Client: The target is a surface layer protein A domain-containing protein from Lactobacillales: MLLALISLTFASFSVSTAQNIQAVSKYSEKWHTVKTTEKVYRYKPYVPRGAAMYQMKFIHKTPIKKGTYLKLRSPGTHYAWQIKRGGHYWAILRNDARWFKNVR

The starting minibinder is: MSEPSAAERAEAQRLFDEFKRDYDEIVRSNPGPERSAKVHALYKRMSARANAASPEVKRLFDEHQREFMRRILGPGFDEEEDQ

Folding the sequences together gives this model.
């Protein structure tokens, strides 16, 4: 019984990880229109004067309601998700693709 | 000597080329959630190497990094709107 539970847990983790990888890579180049399925927060990425790029901060935390239409992509940076909103680019600090669904 | 030397420019370029090579490998090898952590660690390592060379090499290396990231993130990530 214990070994079976451990095996099931590993199988679940492996499947979830593979699904997340495929979903994120799908968004790597083009902007996609999506609709949020839960509340998330957007941030402005900011590198303070004189700081190195790895010292990037995320400022101006702003809520985005469930059901919000966004244009997003995953450009392969310090964070997984970039959105375009209000003429600006913003960060979403999620590491999965489960907070939105495709619209087109 | 207020301008960077040719040697300093060359060293900063060599460090950035090494960064870019390792960056491309990380992106190719890690299509999922581990990519961001590995990219962050790479930035930190390469920035430390540039700093160990000289302040001018560090400044030039950081500028190469900002130009690279500007292409990906768009303008304004290195500005704070002050108010």
């Amino acid at each position: 019984m214990l070994l079976a539970l451990i095996s099931l847990t590993f199988a679940s983790f492996s499947v979830s990880t593979a699904q997340n990888i495929q979903a994120v890579s799908k968004y790597s180049e083009k902007w996609h229109t999506v609709k949020t399925t839960e509340k998330v927060y957007r941030y402005k990425p900011y590198v303070p004067r004189g700081a190195a790029m790895y010292q990037m901060k995320f400022i101006h935390k702003t809520p985005i309601k469930k059901g919000t239409y966004l244009k997003l992509r995953s450009p392969g940076t310090h964070y997984a998700w970039q959105i375009k909103r209000g003429g600006h680019y913003w960060a979403i600090l999620r590491n999965d693709a489960r907070w939105f669904k495709n619209v087109r | 000597m207020s301008e960077p030397s040719a040697a300093e420019r060359a060293e900063a370029q060599r460090l950035f080329d090494e960064f870019k090579r390792d960056y491309d490998e990380i992106v190719r090898s890690n299509p999922g959630p581990e990519r961001s952590a590995k990219v962050h660690a790479l930035y930190k390592r390469m920035s430390a190497r540039a700093n160990a060379a000289s302040p001018e090499v560090k400044r030039l290396f950081d500028e190469h990094q900002r130009e690279f990231m500007r292409r990906i993130l768009g303008p304004g990530f290195d500005e704070e709107e002050d108010q």

Consultant: All structures and binding effects here are computed estimates that would need experimental confirmation.

Client: Would you keep the binder's D78→V mutation or drop it?

Consultant: Drop it; predicted binding suffers. Loop residue D78 only grazes target V47, yet with valine the binder has no reliable placement. That light contact doesn't explain the loss.

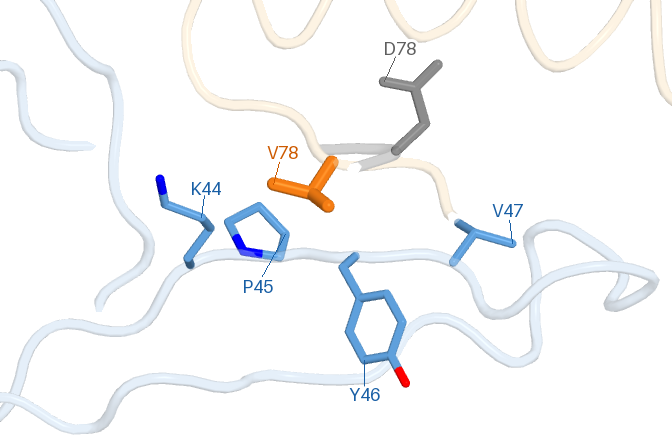
D78→V near target K44, Y46 and V47, with the old side chain gray, the new one orange and target residues blue. These views use one predicted model apiece and draw its polar contacts as dashes; the text follows the consensus of the predictions, so the two can differ.

Client: Could D78→Q give the binder a tighter hold?

Consultant: No, a looser hold is predicted, again with uncertain docking. Glutamine is polar but, like valine, uncharged, so aspartate's negative charge may matter.

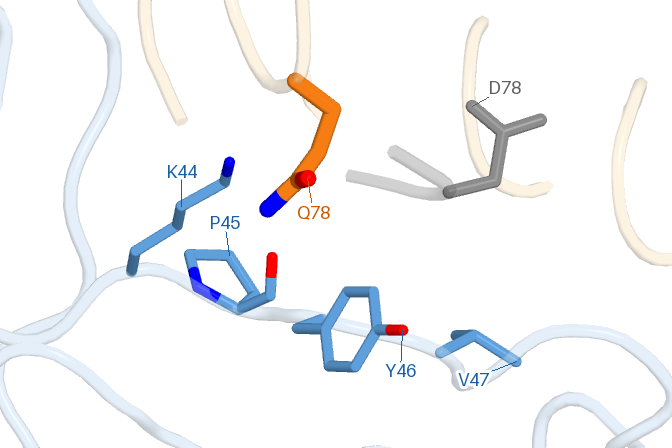
D78→Q laid onto the parent's pose, near target K44 through V47.

Client: How would you describe the impact of Q65→I with E80→D?

Consultant: Negative, the predictions say, with no dependable pose. Q65, in the third helix, brushes target M53, while loop residue E80 rests against target Y46. Shorter aspartate might reach less well, but either mutation could be responsible.

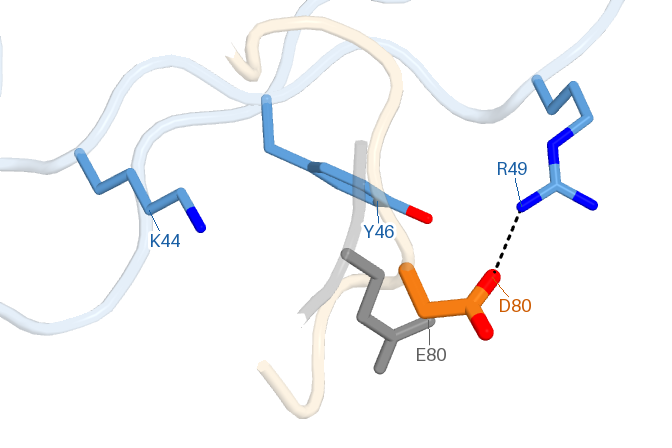
E80→D near target K44, Y46 and R49.

Client: Would you keep L73→Y with G74→T?

Consultant: Drop the pair; predicted binding suffers badly, and no clear pose emerges. L73, in the third helix, lies against target M56 and Y79, and loop residue G74 skims target Y89. Added bulk or lost glycine flexibility could be the trouble.

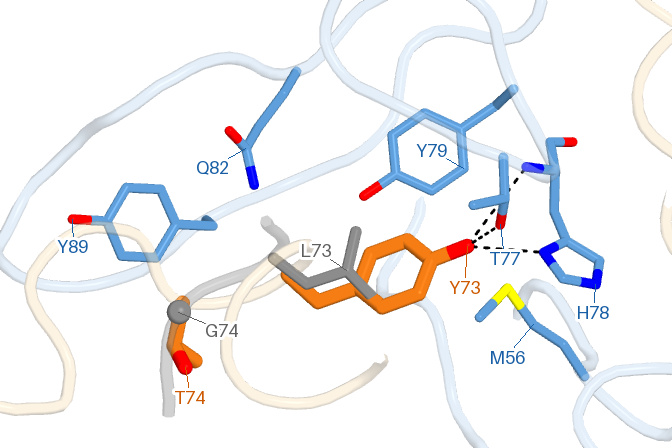
L73→Y and G74→T near target M56, Y79 and Y89.

Client: Could I72→A tighten the hold?

Consultant: No, the modelled hold loosens and the placement becomes doubtful. I72, also in the third helix, nestles against target P75 and T77, and its backbone hydrogen-bonds to target Q82. Alanine probably offers too little hydrophobic surface.

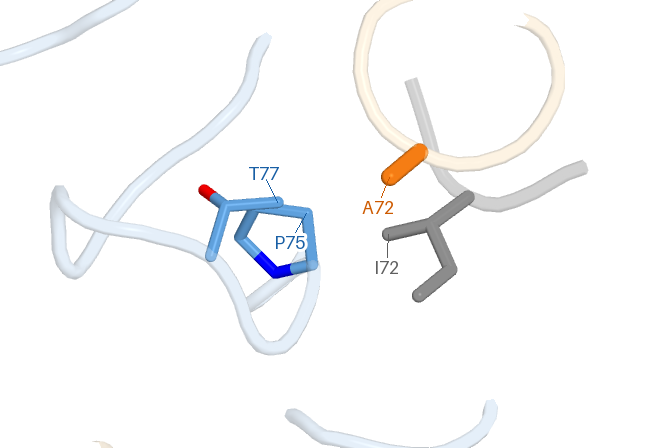
I72→A beside target P75 and T77.

Client: What impact does E79→W have?

Consultant: Negative, by prediction, with no trustworthy pose. Loop residue E79 hydrogen-bonds through its backbone to target K44. Tryptophan could still do that in principle, so its bulk or the lost charge may be at fault.

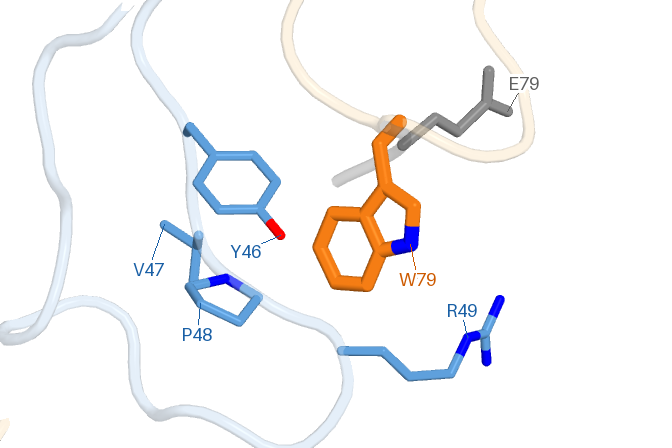
E79→W near target Y46 through R49.

Client: Would you keep L73→Y on its own?

Consultant: Either way; predicted binding doesn't shift, so the parent sequence stays. Tyrosine retains leucine's contacts with target M56 and Y79, adds M53, T77 and H78, and hydrogen-bonds to H78, all for no net gain. This points to G74→T, alone or in combination, as the earlier pair's problem.

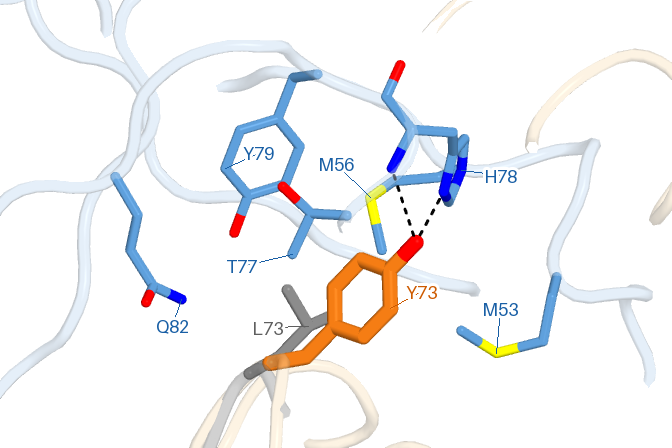
L73→Y among target M53, M56, T77, H78 and Y79.

Client: Could G76→V give a tighter hold?

Consultant: No, a looser one is expected, and the docking is unresolved. The binder's G76 hardly meets target K44, but its loop may need a bend that branched valine resists.

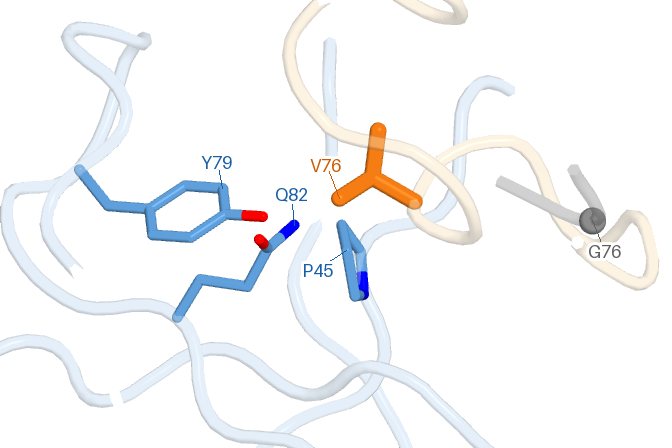
G76→V laid onto the parent's pose, near target P45, Y79 and Q82.

Client: How would you describe the impact of I72→S with F77→R?

Consultant: Strongly negative in the predictions, without a convincing pose. Besides I72's packing, the pair removes F77's ring, which lies against target V47 and M53 while its backbone pairs with V47. Polar replacements probably suit these greasy contacts poorly, though their shares can't be separated.

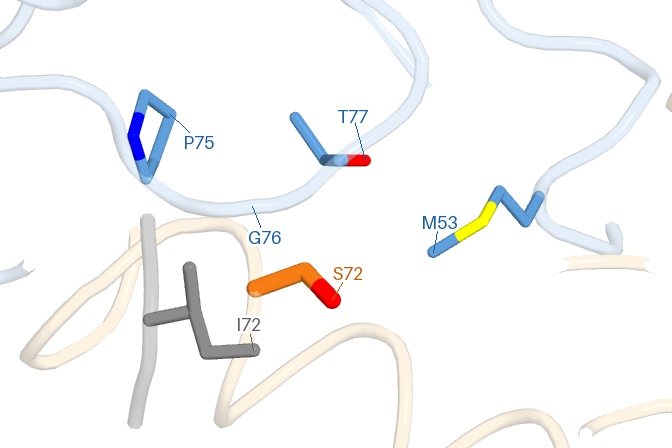
I72→S near target M53, P75 and T77.

Client: Would you keep Y43→S or drop it?

Consultant: Keep it; predicted binding improves greatly, making this the parent sequence. Y43, in the second helix, presses against target Y54 and H78. Serine still touches Y54 and now hydrogen-bonds to H78. Elsewhere, binder S36 gains a bond to target Y79's backbone, and binder D62 and Q65 settle against target A52 and M53. Removing the ring may let the helices seat more closely.

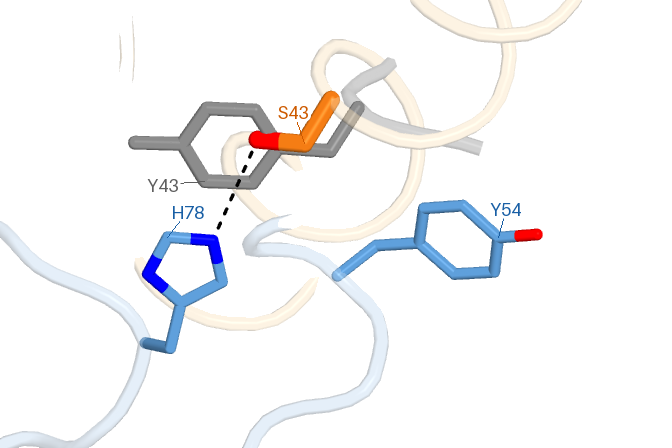
Y43→S beside target Y54 and H78.

Client: Could P75→G tighten the hold?

Consultant: Yes, a tighter hold is predicted, and the mutation joins the parent sequence. The binder's loop proline makes no lasting contact, and glycine only grazes target Y89, so the benefit may come from flexibility. Binder R66 now meets target V47, and E80's backbone bonds to target H60. Binder L73 takes over target P75 from I72, giving up target Y79.

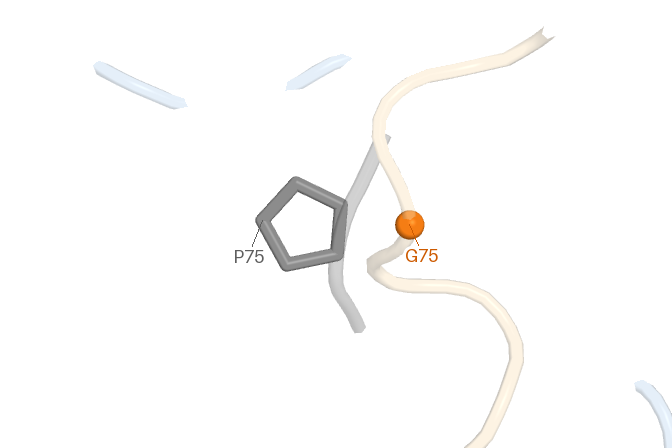
P75→G, with no target residue close enough to be drawn.

Client: What is the impact of S36→N with Q65→E?

Consultant: Positive, the predictions say, so both enter the parent sequence. In the second helix, N36 preserves serine's hydrogen bonds to the backbone of target T77 and Y79 and also reaches A80. E65 stays against target M53 and gains a hydrogen bond to H78, a suitable partner for a carboxylate. Binder S43 trades its H78 bond for one to target Y54's backbone. Neither mutation can take sole credit.

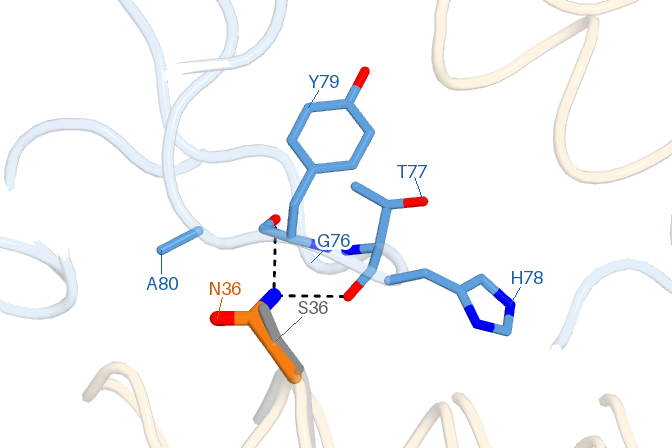
S36→N beside target T77, Y79 and A80.

Client: Would you keep N36→F?

Consultant: Drop it; predicted binding suffers. Phenylalanine lies against target T77, H78 and Y79 but cannot make asparagine's hydrogen bonds to that backbone. Binder R35 and E65 also lose their bonds to target S74 and H78. This site seems to need a polar side chain.

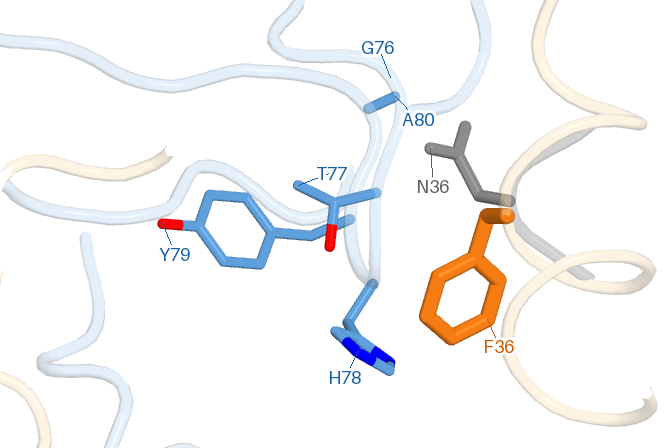
N36→F beside target T77, H78 and Y79.

Client: Could P33→E with R35→Q give a tighter hold?

Consultant: No, the computed hold is looser. Both sit in the second helix. P33 touches target N20, V24 and N95, whereas glutamate retains only N95. R35 bonds to target S74's backbone and rests on target G76, while shorter glutamine makes only glancing contact. Binder N36 also loses both bonds to the target backbone, so the pair may unseat this end of the helix.

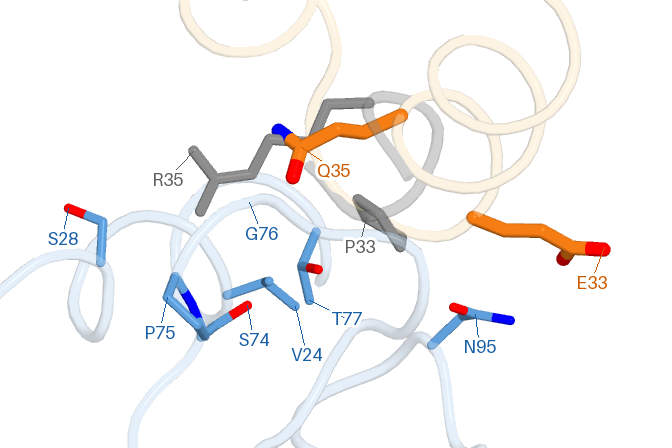
P33→E and R35→Q near target V24, S74, G76 and N95.

Client: How would you describe the impact of L73→F?

Consultant: Strongly negative, by prediction. Phenylalanine keeps leucine's contacts with target P75 and T77 and the backbone bond to Q82, but packs against Q82 instead of Y79. Binder Y23 also stops packing against target G76. Tyrosine was tolerated in an earlier parent sequence, so ring size alone doesn't explain so large a loss.

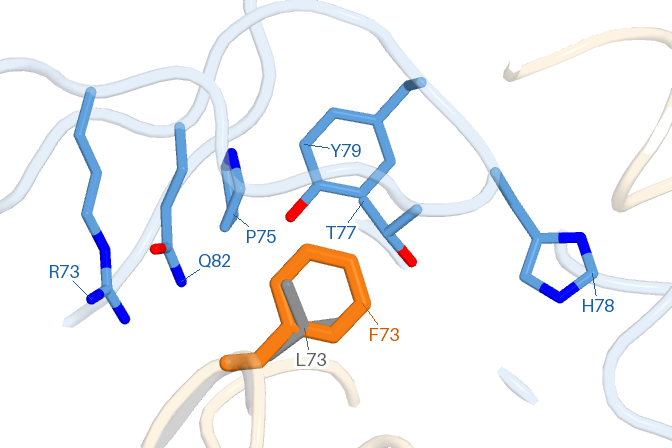
L73→F among target P75, T77, Y79 and Q82.

Client: Would you keep E65→H with R66→S?

Consultant: Drop them; predicted binding suffers badly. Histidine still touches target M53 but loses the bond to H78. R66, next along the third helix, hydrogen-bonds to the backbone of target V47, P48 and A51 and lies against V47 and M53; serine merely brushes M53. A new salt bridge from binder D78 to target K44 doesn't compensate. Losing arginine's network plausibly matters, though the pair leaves that unproven.

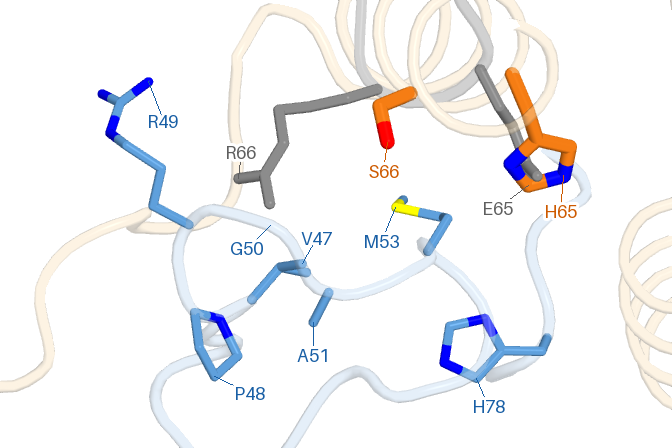
E65→H and R66→S near target V47, P48, A51, M53 and H78.

Client: Which candidate comes out best overall?

Consultant: The one carrying S36→N, Y43→S, Q65→E and P75→G. It has a confidently modelled interface and is predicted to bind far better than the start: MSEPSAAERAEAQRLFDEFKRDYDEIVRSNPGPERNAKVHALSKRMSARANAASPEVKRLFDEHEREFMRRILGGGFDEEEDQ

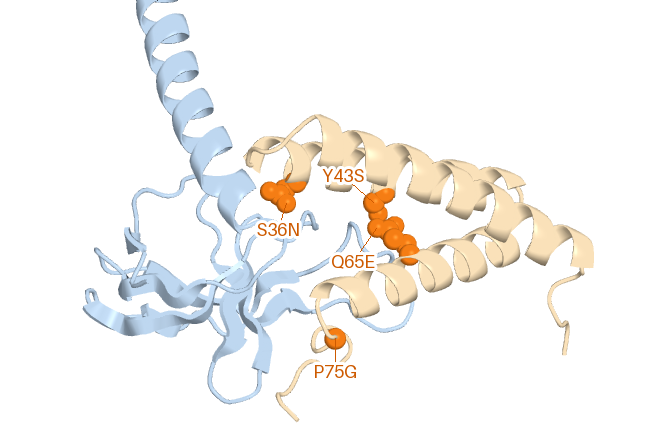
The final complex, with the target pale blue, the binder pale orange and the mutated side chains as orange spheres.

Client: What does this target want from a binder?

Consultant: The predictions favor polar side chains that reach its exposed backbone: R35 to target S74, N36 to target T77 and Y79, a small S43 to target Y54, and a long R66 to target V47, P48 and A51. Alongside these, E65 bonds to target H78, and P33 lies against target N20 and V24.

They also favor hydrophobic residues, with isoleucine at binder position 72, leucine at 73 against target P75, T77 and Y79, and phenylalanine at 77 against target V47 and M53. The binder's tail fares best with glycines at 74 through 76 and its acidic residues intact, though some of these preferences rest on paired mutations.

Avoid tyrosine at 43, phenylalanine at 36 or 73, and shrinking I72. Be wary of shortening R35 or R66, and of assuming that extra contacts mean stronger predicted binding.